# Designing a minibinder against a crossover junction endodeoxyribonuclease

This site on a crossover junction endodeoxyribonuclease mixes two kinds of chemistry. Aromatic and aliphatic side chains sit among acidic and polar ones, across a helix and neighboring strands. A binder has to cover the greasy surface without stranding polar groups that lose contact with water.

Target sequence: MKTLQLVSPLPPSVNNYLNYKVSSNGRRKFVQAYPSEETKIYKSFFTDYVKDQMNEQEWEQPEKGKLVFVKIKFFLDRKRKDPNNFLKVPFDVFTEAGVYLDDDVALPVAERAYIDSQNPRLEFEIYEASNIGVFDGPKDLEDFKDKNCALCKKKPDHCTIFKRIIDNRVVQEFNLSNKECLARR

Starting binder, 63 residues with two helices joined by a loop: MSKRERKIKAMEAILKAFERILNYLKKRGFFSGDSKYNERKPARLKRILEKHRKLLESLKKRQ

Structure prediction before any mutation:
């Protein structure tokens, strides 16, 4: 399994990554958000680092629509910090650096948290999901086809149910719990 | 503290944090091994650090 392994110091938290100013469009005043300097500098460095590591670890941007797991170990500098506050900024960088085409495929997986006051950081392990649509992998898909489609009048190539479940859609005609077709004829 | 001084201070803090993590990973042997990739990783990260250090120096000189 190809993986991309990355390390970052604790990024700016979501509570601190924006600053605010009062702006005007000539008719009224409104509050406008903008990135903090800490966020801009962090993103600049981490983007360069991620691109460098993508090349060194031979990470190829997944095909459009492939799900990507981003597994995270948190090394917090003290207790009582919310680890979720550290995810927004690095995940923005992963899109900007091209780890994946769009963040709609990025699935964060919190592995665990530690306290490391000496070296506070995030450790990432990034990898493509092995699923094929609703199936856990090629064997799960082949087992489904052998059990259901091989005995069915309608072939998978011409089956709208099959097209949907290969596209990772949950449909009423497919039992997700046991991976069986309920519409088999 | 002025907006400029806050920017410089933030840049120094962020760059120091990245340098600290790089040094920690080197010390743990995260880059060690027989692979040529492992031997070249510290030099590549050092170049990235130097790029951003130059940006910081440029900002300090604009008074």
């Amino acid at each position: 399994m190809k993986t991309l392994q990355l390390v970052s110091p604790l990024p700016p938290s979501v509570n601190n990554y924006l600053n605010y100013k009062v702006s005007s469009n000539g008719r009224r005043k409104f509050v406008q958000a903008y990135p903090s300097e800490e966020t801009k500098i962090y993103k600049s460095f981490f983007t360069d680092y991620v691109k460098d590591q993508m090349n060194e670890q031979e990470w190829e941007q997944p095909e459009k629509g492939k799900l990507v797991f981003v597994k995270i170990k948190f090394f917090l500098d003290r207790k009582r910090k919310d680890p979720n506050n550290f995810l927004k900024v690095p995940f923005d960088v992963f899109t900007e650096a091209g780890v994946y085409l769009d963040d709609d495929v990025a699935l964060p997986v919190a592995e665990r948290a530690y306290i490391d006051s000496q070296n506070p950081r995030l450790e990432f392990e990034i990898y493509e999901a092995s699923n094929i649509g609703v199936f856990d992998g090629p064997k799960d898909l082949e087992d489904f086809k052998d059990k259901n489609c091989a005995l069915c009048k309608k072939k998978p190539d011409h089956c709208t149910i099959f097209k949907r479940i290969i596209d990772n859609r949950v449909v009423q005609e497919f039992n997700l719990s046991n991976k069986e077709c309920l519409a088999r004829r | 503290m002025s907006k400029r001084e806050r920017k410089i201070k933030a840049m120094e803090a962020i760059l120091k944090a990245f340098e600290r993590i790089l040094n920690y990973l080197k010390k743990r042997g995260f880059f060690s091994g027989d692979s040529k990739y492992n031997e070249r990783k510290p030099a590549r990260l050092k170049r990235i650090l130097e790029k951003h250090r130059k940006l910081l120096e440029s900002l300090k000189k604009r008074q």

All structures and binding changes here are computed, and none has been checked by experiment. Each step makes substitutions in the binder and is compared with the reference, the best design up to that point.

## Step 1: Leu59 to Thr

Leu59, late in helix 2, has no steady contact with the target. If the binder takes on Thr here, its engagement is predicted to improve, and this design becomes the reference.

Thr59 makes no steady contact either. Elsewhere, binder Tyr37 gains packing on target Gln57, and binder His52 moves its hydrogen bond from target Ser44 to Asp48. Any benefit appears to be indirect.

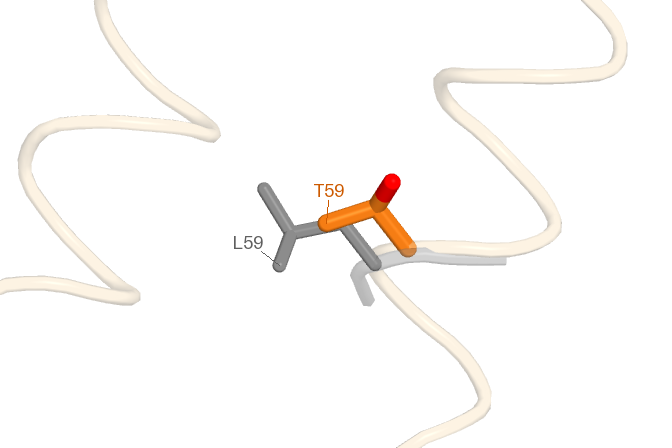
Leu59 to Thr, with the old side chain gray and the new one orange; target residues, blue in close-ups, are too distant to appear here. Each close-up shows one of several predicted models, with close polar atoms joined by dashes; only those that persist from model to model count as bonds in the text.

## Step 2: Lys7 to Phe

Consider Phe in place of Lys7, which lies early in helix 1 against target Glu37. The substitution is predicted to hurt binding severely.

No reliable bound arrangement emerges. An aromatic ring may be a poor replacement for a flexible, positive side chain beside an acid. Lys7 stays.

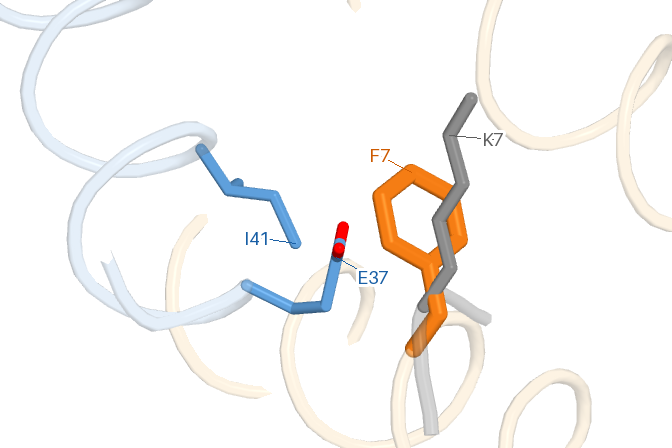
Lys7 to Phe, beside target Glu37 and Ile41.

## Step 3: Arg44 to His

Arg44 in helix 2 packs on target Asp52 and forms salt bridges with Asp52 and Glu56. With His, the predicted binding outlook is neutral.

His44 still lies against Asp52 and hydrogen-bonds to it, which may offset the lost salt bridges. The reference keeps Arg44.

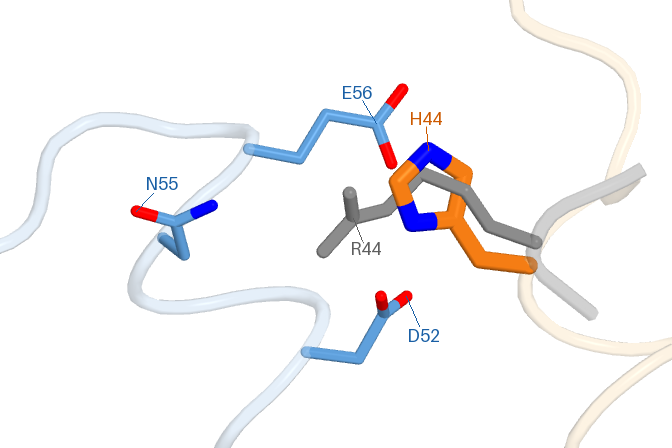
Arg44 to His, with target Asp52, Asn55 and Glu56.

## Step 4: His52 to Ser

His52 in helix 2 rests on target Ser44 and Phe45 and hydrogen-bonds to Asp48. The computed outcome of substituting Ser is a large loss of binding.

The model cannot place this binder with confidence. Ser is probably too short to cover Phe45 and reach Asp48 as the imidazole does, and His52 is retained.

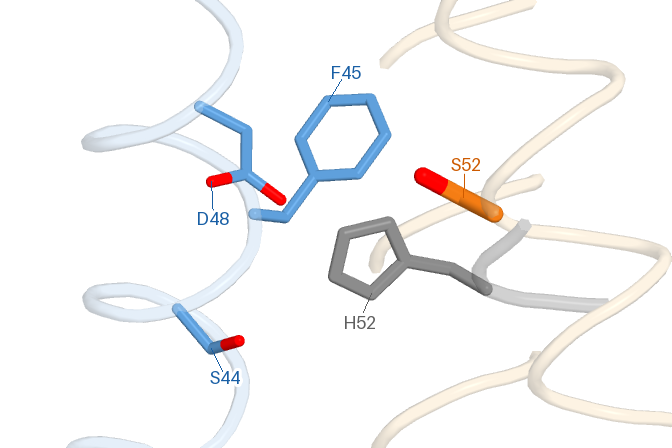
His52 to Ser, with target Ser44, Phe45 and Asp48.

## Step 5: Ala17 to Met, Ile21 to Leu, Lys41 to Asn

In helix 1, Ala17 touches target Pro9, and Ile21 touches target Val7, Pro9, Asn119 and Arg121. Lys41 in helix 2 has no steady partner. Introducing Met17, Leu21 and Asn41 raises predicted affinity, and all three enter the reference.

Met17 stays on Pro9, Leu21 exchanges Asn119 for target Ser8, and Asn41 packs on and hydrogen-bonds to target Tyr49. Binder Ile14 also reaches target Glu38, binder Leu45 reaches target Phe45, and binder Arg40 pairs with target Glu56. The fit seems better along both helices, but no single substitution can be credited.

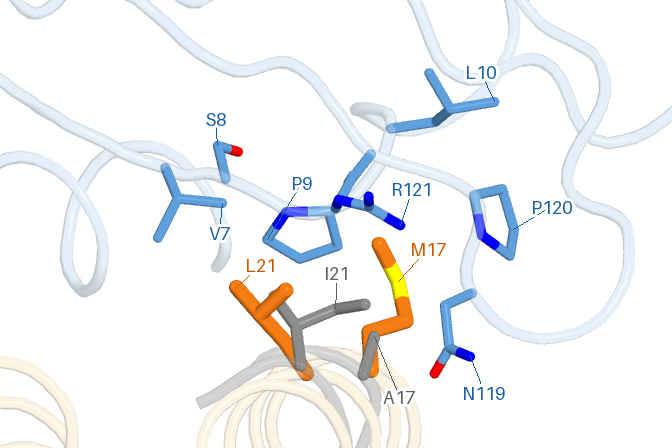
Ile21 to Leu and Ala17 to Met, with target residues including Val7, Ser8, Pro9 and Arg121.

## Step 6: Ile14 to Phe, Tyr24 to Gln, Phe30 to Arg

In helix 1, Ile14 packs on target Glu38, Ile41 and Tyr42, and Tyr24 on target Asn119. Phe30 in the loop touches target Val7. If the binder takes on Phe14, Gln24 and Arg30, its engagement will likely be badly impaired.

The complex has no dependable predicted structure. Crowding at position 14 and the loss of the rings at 24 and 30 are plausible causes that cannot be separated. None is kept.

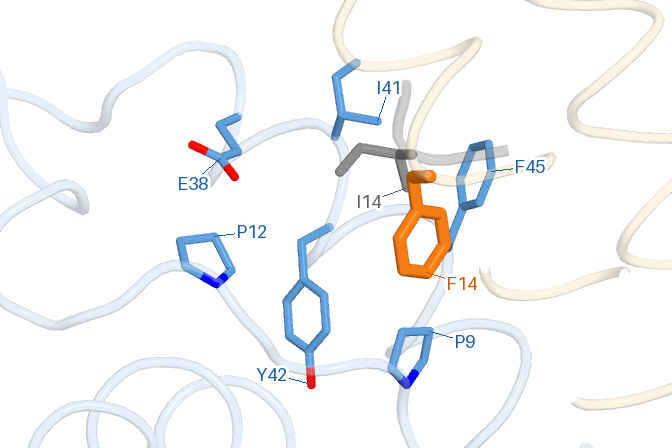
Ile14 to Phe, with target residues including Glu38, Ile41 and Tyr42.

## Step 7: Phe18 to Val

Next is Val in place of Phe18, whose ring extends from helix 1 to target Pro9, Tyr42, Phe45 and Phe46. It is expected to hurt binding.

Val18 retains only Phe45, suggesting that it cannot fill this aromatic pocket. Binder Ile14 also leaves target Glu38, and binder Asn41 leaves target Tyr49. Phe18 remains.

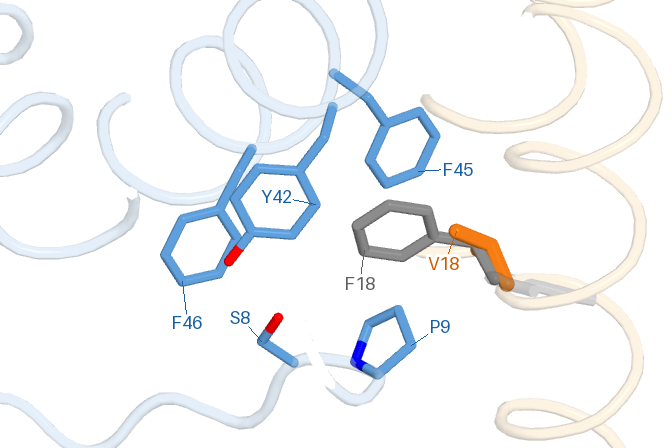
Phe18 to Val, with target Ser8, Pro9, Tyr42, Phe45 and Phe46.

## Step 8: Ile14 to Leu, Phe30 to Gln, Asn41 to Asp

Binder Ile14 sits on target Glu38, Ile41 and Tyr42, binder Phe30 on target Val7, and binder Asn41 on target Tyr49. With Leu14, Gln30 and Asp41, the predicted binding outlook is strongly negative.

Leu14 loses Glu38, while Gln30 and Asp41 find no steady partners. Asp also brings a negative charge toward an acidic helix. Any of these could contribute, and the set is dropped.

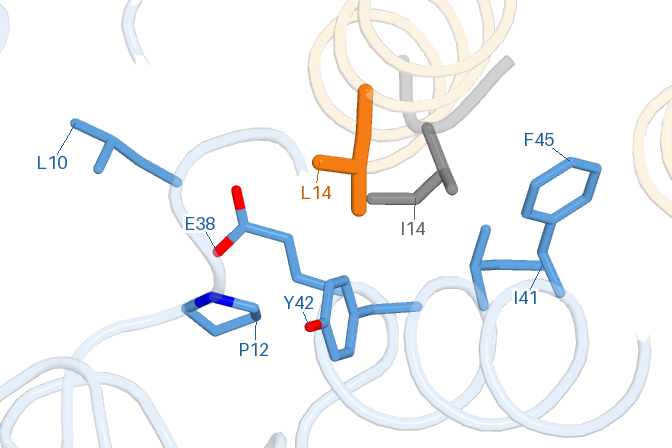
Ile14 to Leu, with target residues including Pro12, Glu38, Ile41 and Tyr42.

## Step 9: Ile14 to Leu

This step changes only Ile14, the helix 1 residue against target Glu38, Ile41 and Tyr42. The modelled outcome of Leu alone is a large loss of binding.

Leu14 again holds Ile41 and Tyr42 but misses Glu38. Binder Ser35 loses its hydrogen bond to target Gln5, and binder Asn41 parts from target Tyr49. Leu and Ile are isomers, so shape probably matters more than hydrophobicity here. This substitution could by itself account for step 8, and Ile14 stays.

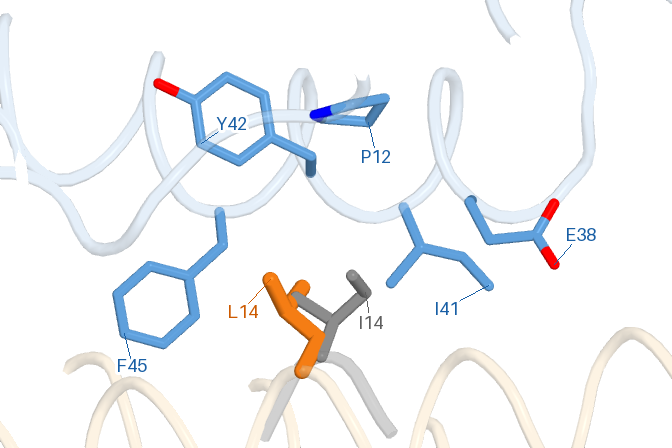
Ile14 to Leu on its own, with target Pro12, Glu38, Ile41, Tyr42 and Phe45.

## Step 10: Ile48 to Tyr

Ile48 in helix 2 lies against target Phe45, Asp48, Tyr49 and Asp52. Introducing Tyr sharply lowers predicted affinity.

Tyr48 hydrogen-bonds to the backbone of Phe45 but gives up Asp52. Binder Ile14 and Asn41 also lose target Glu38 and Tyr49, respectively. The larger ring may shift the whole binder, at a cost the new bond does not repay. Ile48 is kept.

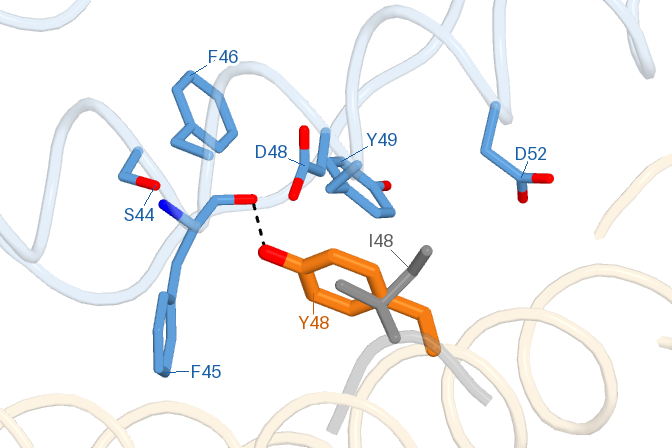
Ile48 to Tyr, with target residues including Phe45, Asp48, Tyr49 and Asp52.

## Step 11: Phe30 to Ile, Tyr37 to Met, Lys51 to Asn

In the loop, Phe30 touches target Val7, and Tyr37 rests on target Glu56 and Gln57. Lys51 in helix 2 forms a salt bridge with target Asp48. If the binder takes on Ile30, Met37 and Asn51, its engagement will likely be much weaker.

Ile30 and Asn51 make no steady contact, and Met37 only grazes target Gln53 and Gln57. Lost aromatic packing in the loop is a possible cause, though it is not isolated. The reference is unchanged.

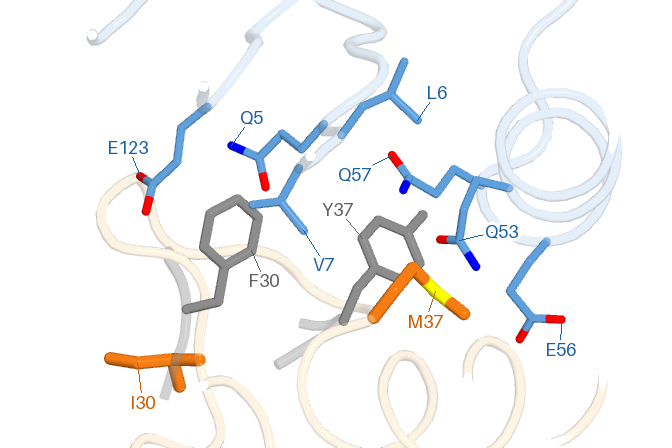
Tyr37 to Met and Phe30 to Ile, with target residues including Val7, Gln53, Glu56 and Gln57.

## Step 12: Lys51 to Gln

Now take Gln in place of Lys51, the salt-bridge partner of target Asp48. It leaves predicted binding about the same.

Gln51 has no steady contact, so the bridge seems to contribute little, as is common for ion pairs exposed to water. This points toward the loop substitutions in step 11, although Asn51 is not tested alone. Lys51 stays.

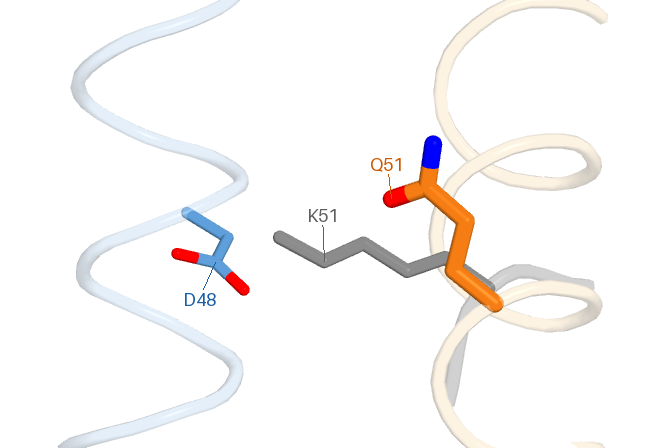
Lys51 to Gln, beside target Asp48.

## Step 13: Ala10 to Gly, Met11 to Phe, His52 to Thr

In helix 1, Ala10 touches target Glu37 and Glu38, and Met11 touches target Ile41. Binder His52 contacts target Ser44, Phe45 and Asp48. With Gly10, Phe11 and Thr52, the predicted binding outlook is very poor.

No credible binding mode is found. Thr52 is short, like Ser in step 4, but Gly may also loosen the helix and Phe may crowd Ile41. All three are discarded.

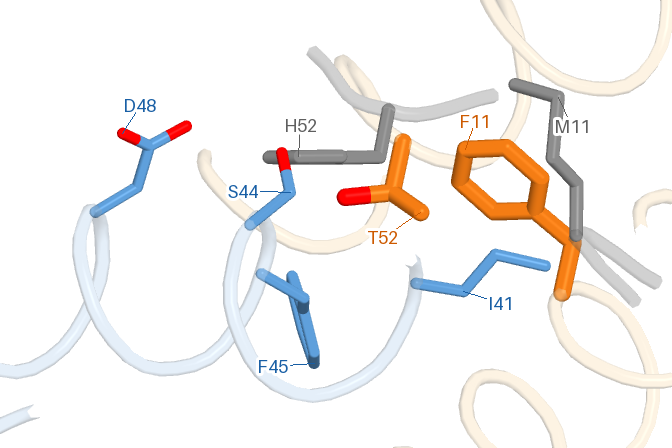
His52 to Thr and Met11 to Phe, with target Ile41, Ser44, Phe45 and Asp48.

## Step 14: Ile14 to Pro, Tyr24 to Phe, Leu45 to Ile

Binder Ile14 contacts target Glu38, Ile41 and Tyr42, binder Tyr24 contacts target Asn119, and Leu45 in helix 2 contacts target Phe45 and Tyr49. The computed outcome of Pro14, Phe24 and Ile45 together is a loss of binding.

Pro14 keeps the partners of Ile14, and Phe24 adds target Arg121, but Ile45 loses Phe45. Binder Ala10 leaves target Glu37 and Glu38, perhaps because proline distorts the helix. The setback is smaller than with Leu14, which misses Glu38, but the accompanying substitutions blur that comparison. None is carried forward.

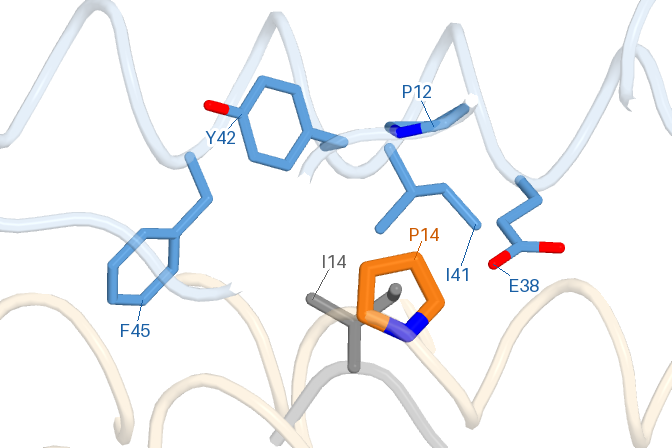
Ile14 to Pro, with target Pro12, Glu38, Ile41, Tyr42 and Phe45.

## Step 15: Phe18 to Met

Binder Phe18 sits among target Pro9, Tyr42, Phe45 and Phe46. Introducing Met greatly lowers predicted affinity.

Met18 misses Phe46, and binder Ile14 slips off target Glu38, both as with Val18. The pocket seems to need a ring's breadth and rigidity. The contacts do not explain why Met fares worse than Val while keeping more of them. Phe18 is retained.

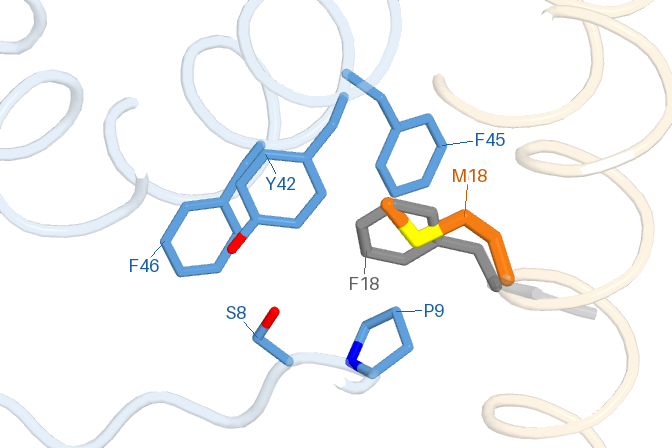
Phe18 to Met, with target Ser8, Pro9, Tyr42, Phe45 and Phe46.

## Step 16: Phe31 to Tyr

Phe31 in the loop packs on target Gln5 and Leu6. If the binder takes on Tyr here, its engagement will likely be enhanced, and this design becomes the reference.

Tyr31 keeps that packing, adds target Val7, and hydrogen-bonds to the backbone of Gln5 and to target Tyr49, Gln53 and Gln57. Binder Arg28 gains a salt bridge with target Glu123, though it also nears the like-charged target Arg121. The added hydroxyl probably satisfies polar groups where strand meets helix, outweighing losses such as binder Phe30's contact with Val7.

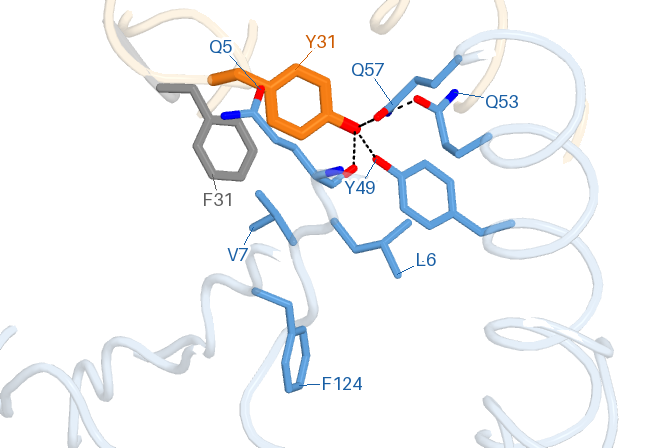
Phe31 to Tyr, with target residues including Gln5, Leu6, Val7, Tyr49, Gln53 and Gln57.

## The resulting design

The best design carries Ala17 to Met, Ile21 to Leu, Phe31 to Tyr, Lys41 to Asn and Leu59 to Thr. It is predicted to bind far better than the starting binder, and its interface is modelled with confidence.

Final sequence: MSKRERKIKAMEAILKMFERLLNYLKKRGFYSGDSKYNERNPARLKRILEKHRKLLESTKKRQ

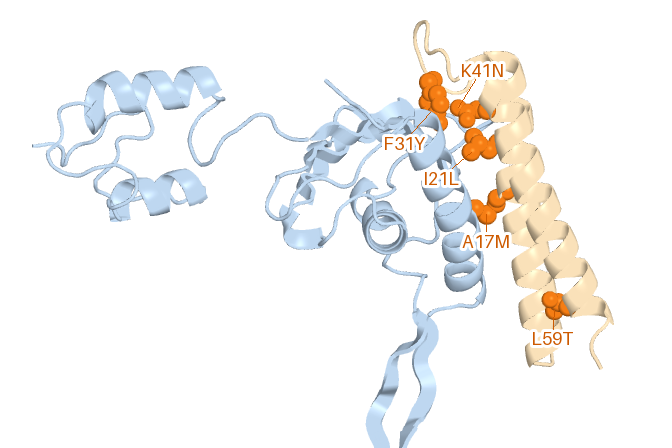
The final complex, with the target pale blue, the binder pale orange and the side chains that differ from the start as orange spheres.

## What this target wants from a binder

The predictions favor a closely fitted hydrophobic center: Ile at binder position 14 against target Ile41 and Tyr42, Phe at 18 reaching target Phe46, and Ile at 48 against target Phe45 and Tyr49. Even conservative replacements, such as Leu14 or Met18, fare poorly.

Around that center, they favor rings that both pack and hydrogen-bond: binder His52 by target Phe45 and Asp48, and binder Tyr31 between the strand at target Gln5 and the helix at Gln53. Binder Met17, Leu21 and Asn41 are supported only as a group.

The salt bridges from binder Arg44 and Lys51 each appear dispensable. The modelled results argue against Phe at binder position 7, Tyr at 48, a short side chain at 52 and, less certainly, removing the loop aromatics at 30 and 37.